# Fitting a minibinder to a bacterial alpha-mannosidase

How can a small helical protein cover a greasy surface that has charges scattered through it? This site on a bacterial metal-independent alpha-mannosidase mixes nonpolar and aromatic side chains with arginines, acids and a stretch of accessible backbone, each calling for a different kind of partner.

Target sequence: MCGRIYAFEVDGFGNALCMDDANVPSLLATPYLGYCSFNDVVYRNTRKMIWSDDNPYFFKGKAGEGVGGPHVGLKYIWPMSIIMKAFTTDEPEEVRACLRQLRDTDGDTGFMHESFHEDDAAIFTRPWFAWANTLFGELILHTVRKYPSLLSQPL

Starting binder, 69 residues: MSREELLELLREILRRFIDDEEEYERVIAGLENMINSDNIELARMLFPGLQELLREGFDLSDFRRRRRR

All structures and outcomes here are computed, with each verdict resting on a model's assessment of the interface and none on an experiment. Each round alters the current lead and is compared with it. Residues numbered above 69 belong to the target, as does Tyr32; the others are the binder's.

## Helices 2 and 3 at the target's Ile140

Round 1. What does L31F do in binder helix 2, where Leu31 only grazes the target's Ile140, Leu141 and Val144?

Result: Predicted stability is essentially unchanged, and the starting design stays. Phe31 rests more fully on all three residues, but Asp38 loses Pro154 and Leu42 loses Leu155, which may cancel the gain.

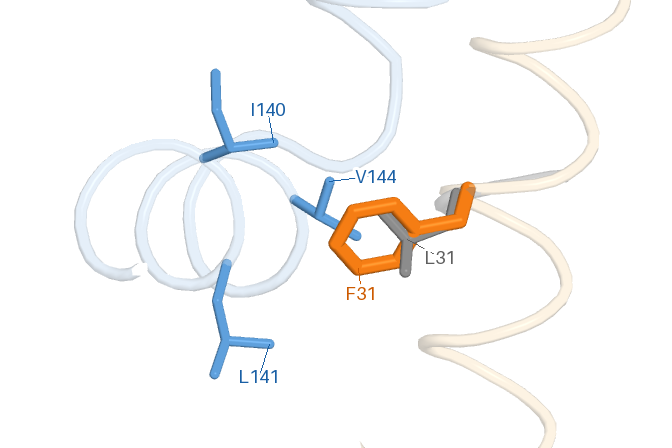
L31F beside Ile140, Leu141 and Val144, with the old side chain gray, the new one orange and target residues blue. These views use one predicted model apiece and draw its polar contacts as dashes; the description keeps to bonds found in a majority of the models.

Round 2. Met34 lies against the target's Ile140 and Leu151, while Gly49 in helix 3 skims Trp128, Asn133 and Thr134. What follows from M34Y + G49E?

Result: The pair is predicted to destabilize the complex greatly and is dropped. The binder cannot be placed reliably. Either larger side chain could crowd the interface, but their effects cannot be separated.

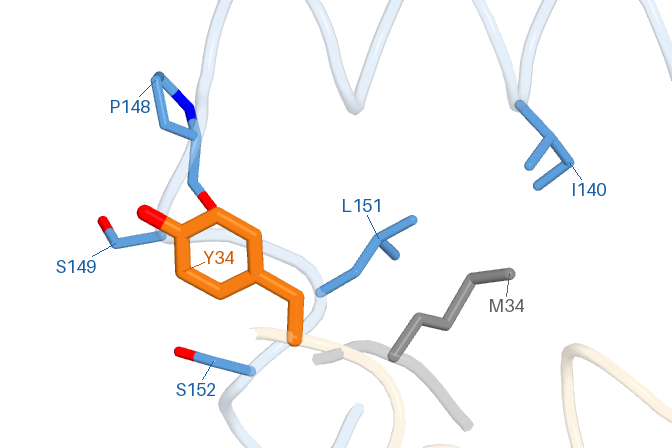
M34Y among the target's Ile140, Pro148, Ser149, Leu151 and Ser152.

Round 3. How does L42A fare, given that Leu42 touches the target's Arg103, Ile140 and Leu155?

Result: A large destabilization is predicted, with no dependable binding arrangement, so Leu42 stays. Alanine probably leaves a hollow where leucine fills the space between these side chains.

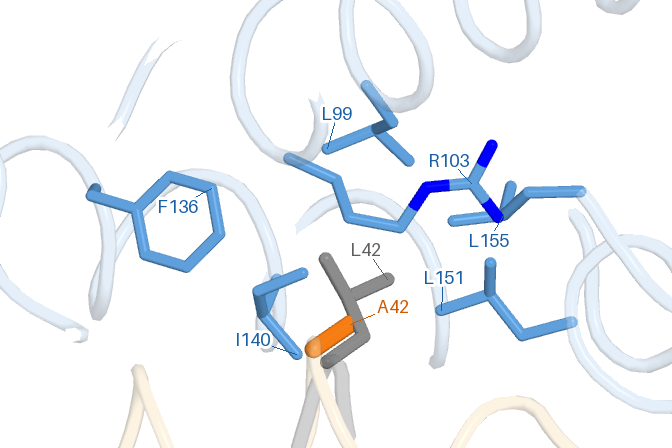
L42A amid the target's Leu99, Arg103, Phe136, Ile140, Leu151 and Leu155.

Round 4. What about L31Q, at the leucine that brushes the target's Ile140, Leu141 and Val144?

Result: Glutamine is predicted to destabilize the complex severely and is discarded. The binder's position becomes uncertain. Since phenylalanine is tolerated, the likely trouble is polarity: an amide finds few hydrogen-bond partners among these hydrocarbon side chains.

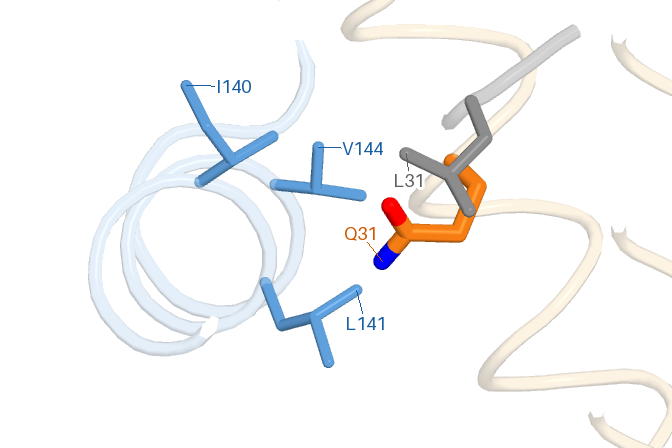
L31Q laid onto the earlier design's pose, near the target's Ile140, Leu141 and Val144.

Round 5. Leu46 in helix 3 covers the target's Gly137 and Ile140. What happens with L46F?

Result: The prediction hardly moves, and leucine is retained. Phe46 keeps both contacts and reaches Leu141. There seems to be room for a ring over the target's glycine, though no clear reward for it.

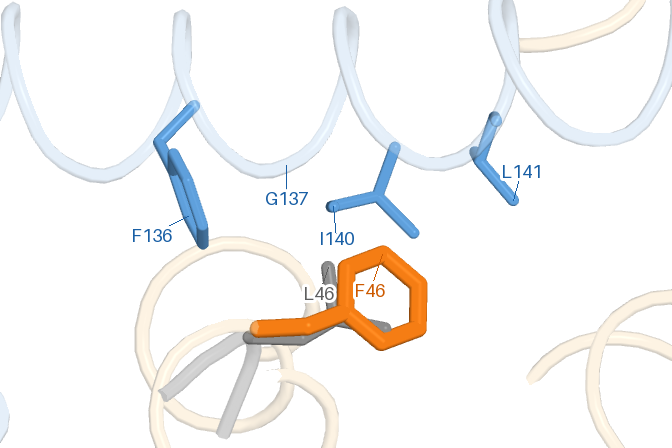
L46F next to the target's Phe136, Gly137, Ile140 and Leu141.

Round 6. And L46Y, replacing the same leucine over the target's Gly137 and Ile140?

Result: This is predicted to destabilize the complex, and the current lead stands. No trustworthy placement emerges. Tyrosine differs from the tolerated phenylalanine only by a hydroxyl, which may be too long for the space or be buried without a partner.

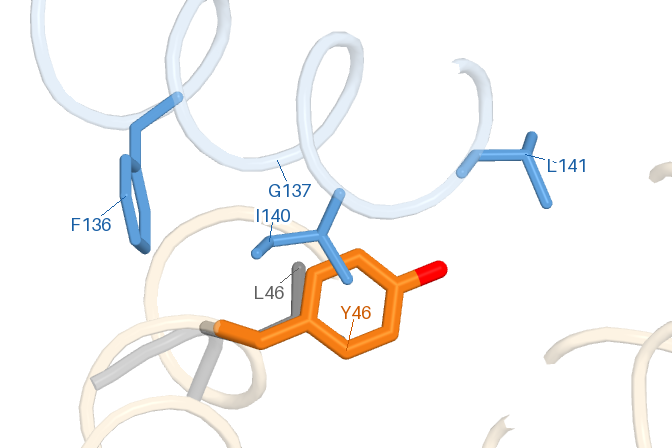
L46Y with the target's Phe136, Gly137, Ile140 and Leu141.

## The end of helix 3 and helix 4

Round 7. What comes of E56Q, when Glu56 in helix 3 has no lasting contact with the target?

Result: The replacement is predicted to stabilize the complex and joins the current lead. Gln56 has no regular partner either, although Leu46 now reaches Leu141. Removing a negative charge may help indirectly, but the contacts offer no clear explanation.

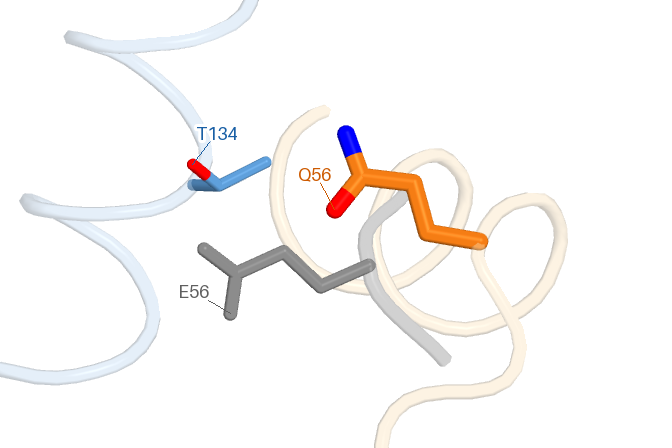
E56Q near the target's Thr134, with the old binder laid onto the new pose.

Round 8. Phe63 in helix 4 leans on the target's Glu138. What is the effect of F63V?

Result: Modelled stability stays about level, so Phe63 remains. Valine makes no persistent contact, and Leu46 slips off Leu141. The ring apparently contributes little in this version of the binder.

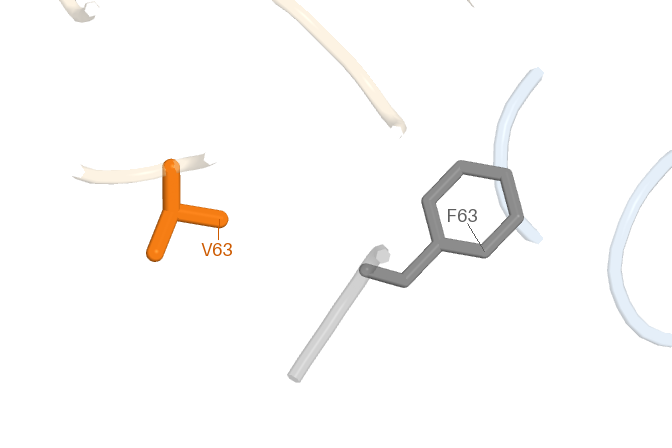
F63V with the old binder laid onto the new pose and no target residue close enough to draw.

Round 9. Arg64, also in helix 4, holds no consistent target contact. How does R64K compare?

Result: No real difference is predicted, and arginine is kept. Lysine is similarly unengaged and carries the same charge, which probably explains the tie.

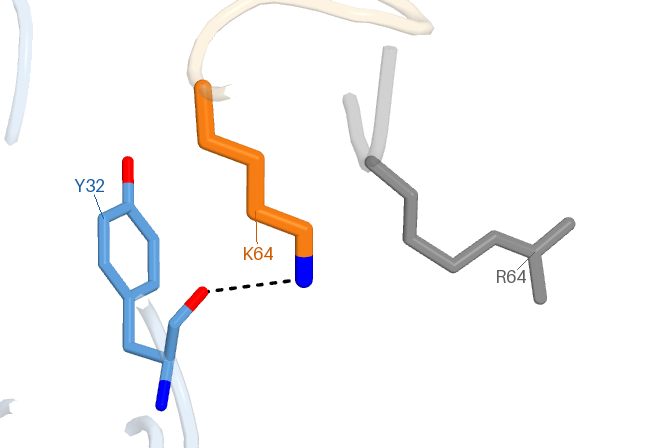
R64K near the target's Tyr32, with the old binder laid onto the new pose.

## Along the target's C-terminal stretch

Round 10. Ser37 hydrogen-bonds to the backbone of the target's Leu151 and touches Ser152, whereas Ser61 has no regular partner. What does S37Y + S61W do?

Result: Together they are predicted to destabilize the complex, and neither is kept. Tyr37 contacts Ser152 and Gln153 without the hydrogen bond, Trp61 meets Arg145, and Arg64 reaches the target's Tyr32. The added bulk may fit awkwardly, but neither replacement can be singled out.

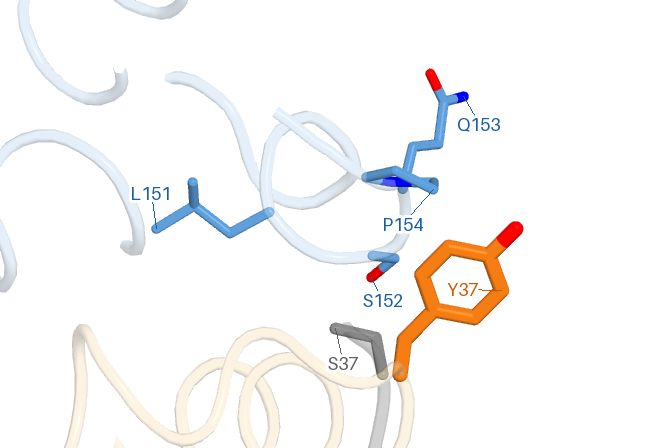
S37Y beside the target's Leu151, Ser152, Gln153 and Pro154.

Round 11. Asn39, at the start of helix 3, hydrogen-bonds to the backbone of the target's Leu151 and Gln153. What happens with N39R?

Result: The model predicts a sharp destabilization and finds no convincing way to seat the binder, so Asn39 stays. Asparagine's short amide can both donate and accept hydrogen bonds, a fit to backbone that a long, charged arginine probably cannot copy.

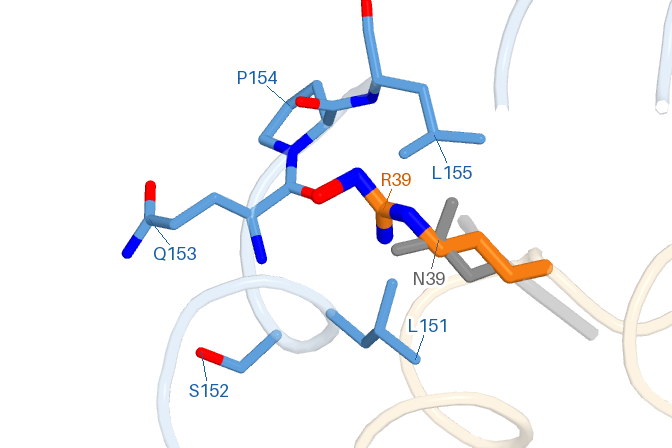
N39R alongside the target's stretch from Leu151 to Leu155.

Round 12. What about S37A + L53M? Ser37 bonds to the target's Leu151 backbone and touches Ser152, and Leu53 in helix 3 rests on Thr134.

Result: This pair is predicted to stabilize the complex, and both enter the current lead. Ala37 sits against Ser152 and Gln153, while Met53 spans Thr134 and Gly137. Asn39 adds a backbone hydrogen bond to Leu155, and Asp38 leaves Pro154. Credit cannot be divided, but the serine's hydrogen bond appears dispensable in this combination.

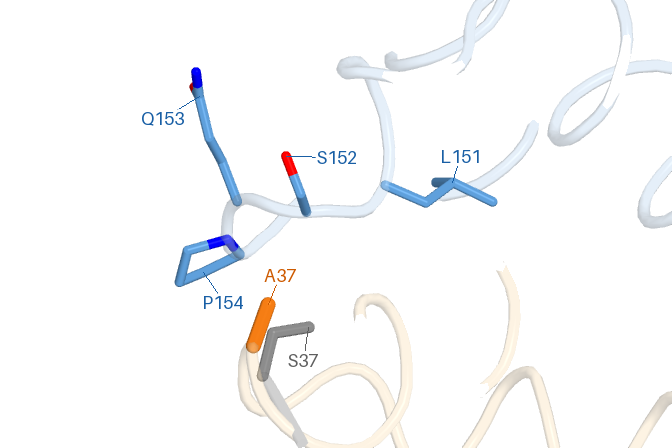
S37A near the target's Leu151, Ser152, Gln153 and Pro154.

## The central face of helix 3

Round 13. Gly49 makes only glancing contact with the target's Asn133 and Thr134. What does G49A change?

Result: Alanine is predicted to stabilize the complex and is carried forward. Its contacts remain light but extend to Gly137, while Met45 loses Asp106 and Leu46 loses Leu141. The methyl group may fill a small gap, and alanine also favors a helix more than glycine does.

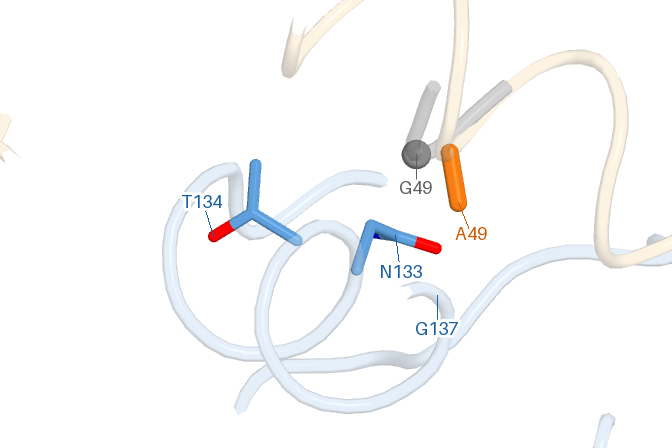
G49A facing the target's Asn133, Thr134 and Gly137.

Round 14. In the current lead, Leu42 nestles against the target's Ile140 and Leu155. How does L42E fare?

Result: Predicted stability falls steeply, no reliable arrangement is found, and the replacement is rejected. Although the target's Arg103 is nearby, burying a carboxylate among nonpolar side chains likely costs more than a salt bridge could repay.

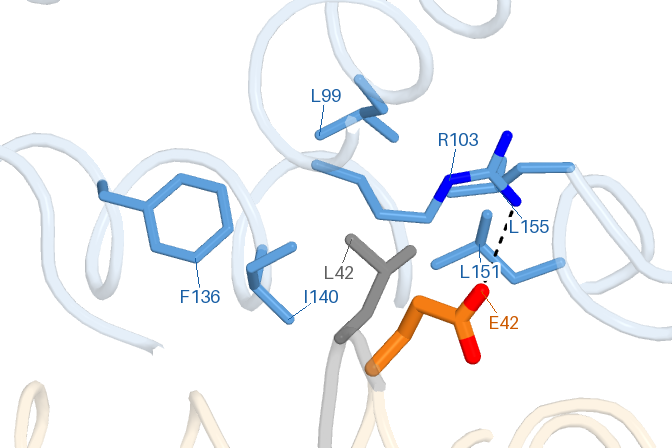
L42E surrounded by the target's Leu99, Arg103, Phe136, Ile140, Leu151 and Leu155.

Round 15. And L42I, at that same leucine beside the target's Ile140 and Leu155?

Result: The two are predicted to be about equally stable, so leucine stays. Ile42 keeps both contacts and adds Arg103 and Phe136, while Met34 loses Ile140. Taken with alanine and glutamate, this suggests that nonpolar bulk matters here more than exact branching.

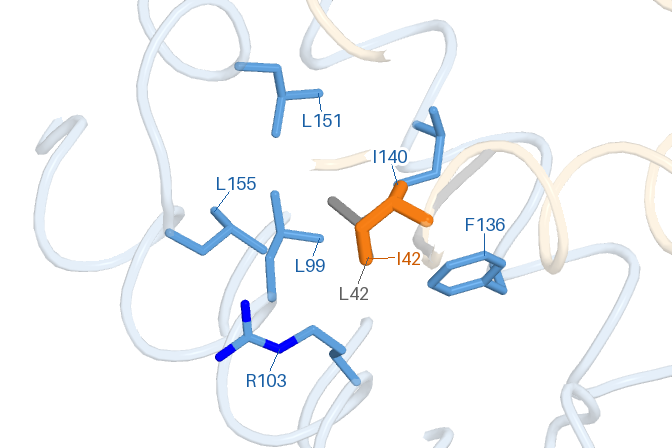
L42I among the target's Leu99, Arg103, Phe136, Ile140, Leu151 and Leu155.

## The flanks at the target's Arg145 and Trp128

Round 16. Leu60 in helix 4 touches the target's Leu141. What follows from L60Y?

Result: The complex is predicted to be stabilized, and Tyr60 becomes part of the current lead. It keeps Leu141 and hydrogen-bonds to Arg145. Elsewhere, Leu42 gains Phe136, Met53 gains Glu138 and Phe63 gains Leu141. A ring with a polar tip seems well suited to this border between greasy and charged surface.

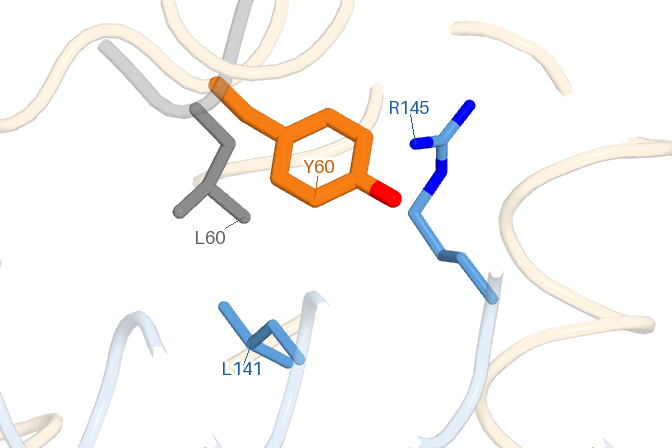
L60Y with the target's Leu141 and Arg145.

Round 17. Phe63 now lies across the target's Glu138, Leu141 and His142. What does F63R do?

Result: The computed effect is destabilizing, so phenylalanine is retained. Arg63 forms no lasting contact, even with Glu138, and the contacts of Leu42 with Phe136, Met53 with Glu138 and Arg64 with Arg145 disappear. Valine was tolerated in an earlier lead, so either the ring matters more now or a positive charge is unwelcome.

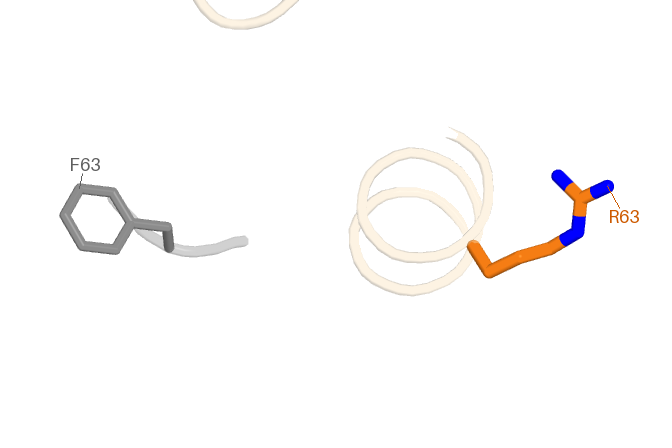
F63R with the old binder laid onto the new pose and no target residue near enough to show.

Round 18. Glu52 in helix 3 lies against the target's Trp128, Ala130 and Thr134. What happens when E52R reverses its charge?

Result: Arginine is predicted to destabilize the complex strongly and is not adopted. It still touches Trp128 and Thr134 but misses Ala130. Pro48 loses Trp128 and Met45 loses Arg103, while Leu14 and Leu46 gain Leu141 and Glu41 moves away from the like-charged Asp106. The longer side chain may shift helix 3; with no salt bridge lost, the role of charge is unclear.

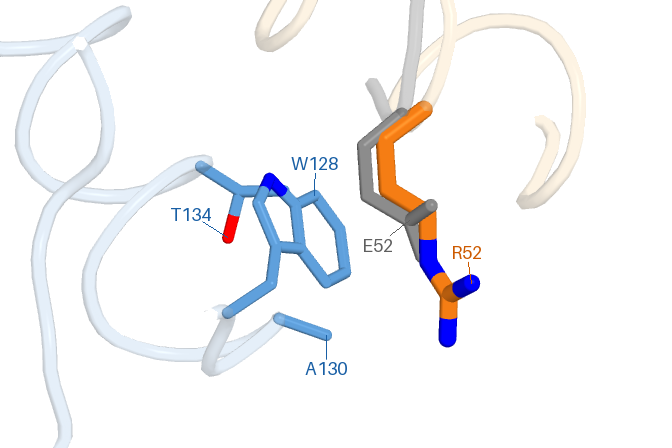
E52R beside the target's Trp128, Ala130 and Thr134.

Round 19. Tyr60 contacts the target's Leu141 and hydrogen-bonds to Arg145. How does Y60K compare?

Result: Destabilization is predicted, and Tyr60 stays. Lys60 has no steady partner, Met53 loses Gly137 and Glu138, and Phe58 loses Glu138, though Leu14 gains Leu141. Lysine probably covers Leu141 less well than leucine or tyrosine, and Arg145 may repel it.

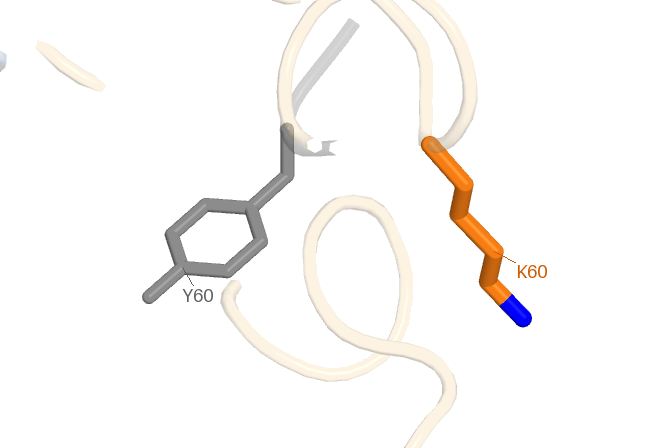
Y60K with the old binder laid onto the new pose and no target residue within drawing range.

## The whole interface

The best design overall is the one from round 16, carrying E56Q + S37A + L53M + G49A + L60Y. Its complex is predicted to be far more stable than the starting one, and the interface is modelled with confidence.

Final binder: MSREELLELLREILRRFIDDEEEYERVIAGLENMINADNIELARMLFPALQEMLRQGFDYSDFRRRRRR

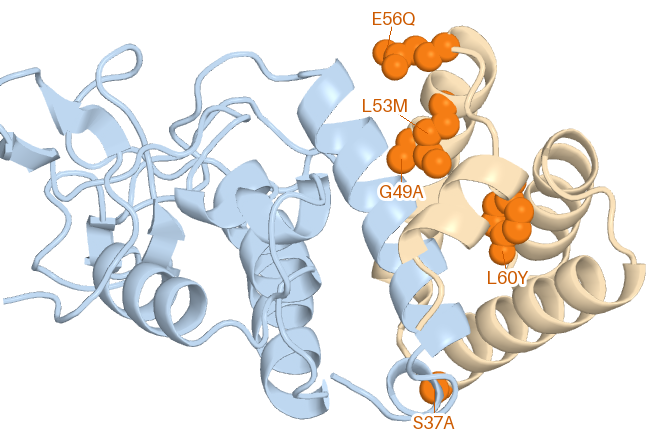
The final complex, with the target pale blue, the binder pale orange and side chains that differ from the start as orange spheres.

What does this target want from a binder? The predictions favor a nonpolar core over the target's Phe136, Gly137, Ile140 and Leu141. Binder position 42 suits leucine or isoleucine, and positions 31 and 46 suit leucine or phenylalanine. Met34 and Met45 extend this surface, and Pro48 covers the target's Phe111 and Trp128, though none of the three is tested alone. Position 49 prefers alanine to glycine, while Ala37 and Met53 are favored as a pair.

Around that core, the predictions favor Asn39 for hydrogen bonds to the target's C-terminal backbone, Glu52 beside Trp128, and neutral Gln56. Tyr60 serves both Leu141 and Arg145, with Phe63 alongside, and Glu23 forms a modelled salt bridge to the same arginine.

The choices predicted to weaken the complex are a small or acidic side chain at binder position 42, glutamine at 31, tyrosine at 46, and a positive charge at 39, 52, 60 or 63. The bulky pairs M34Y + G49E and S37Y + S61W are also disfavored.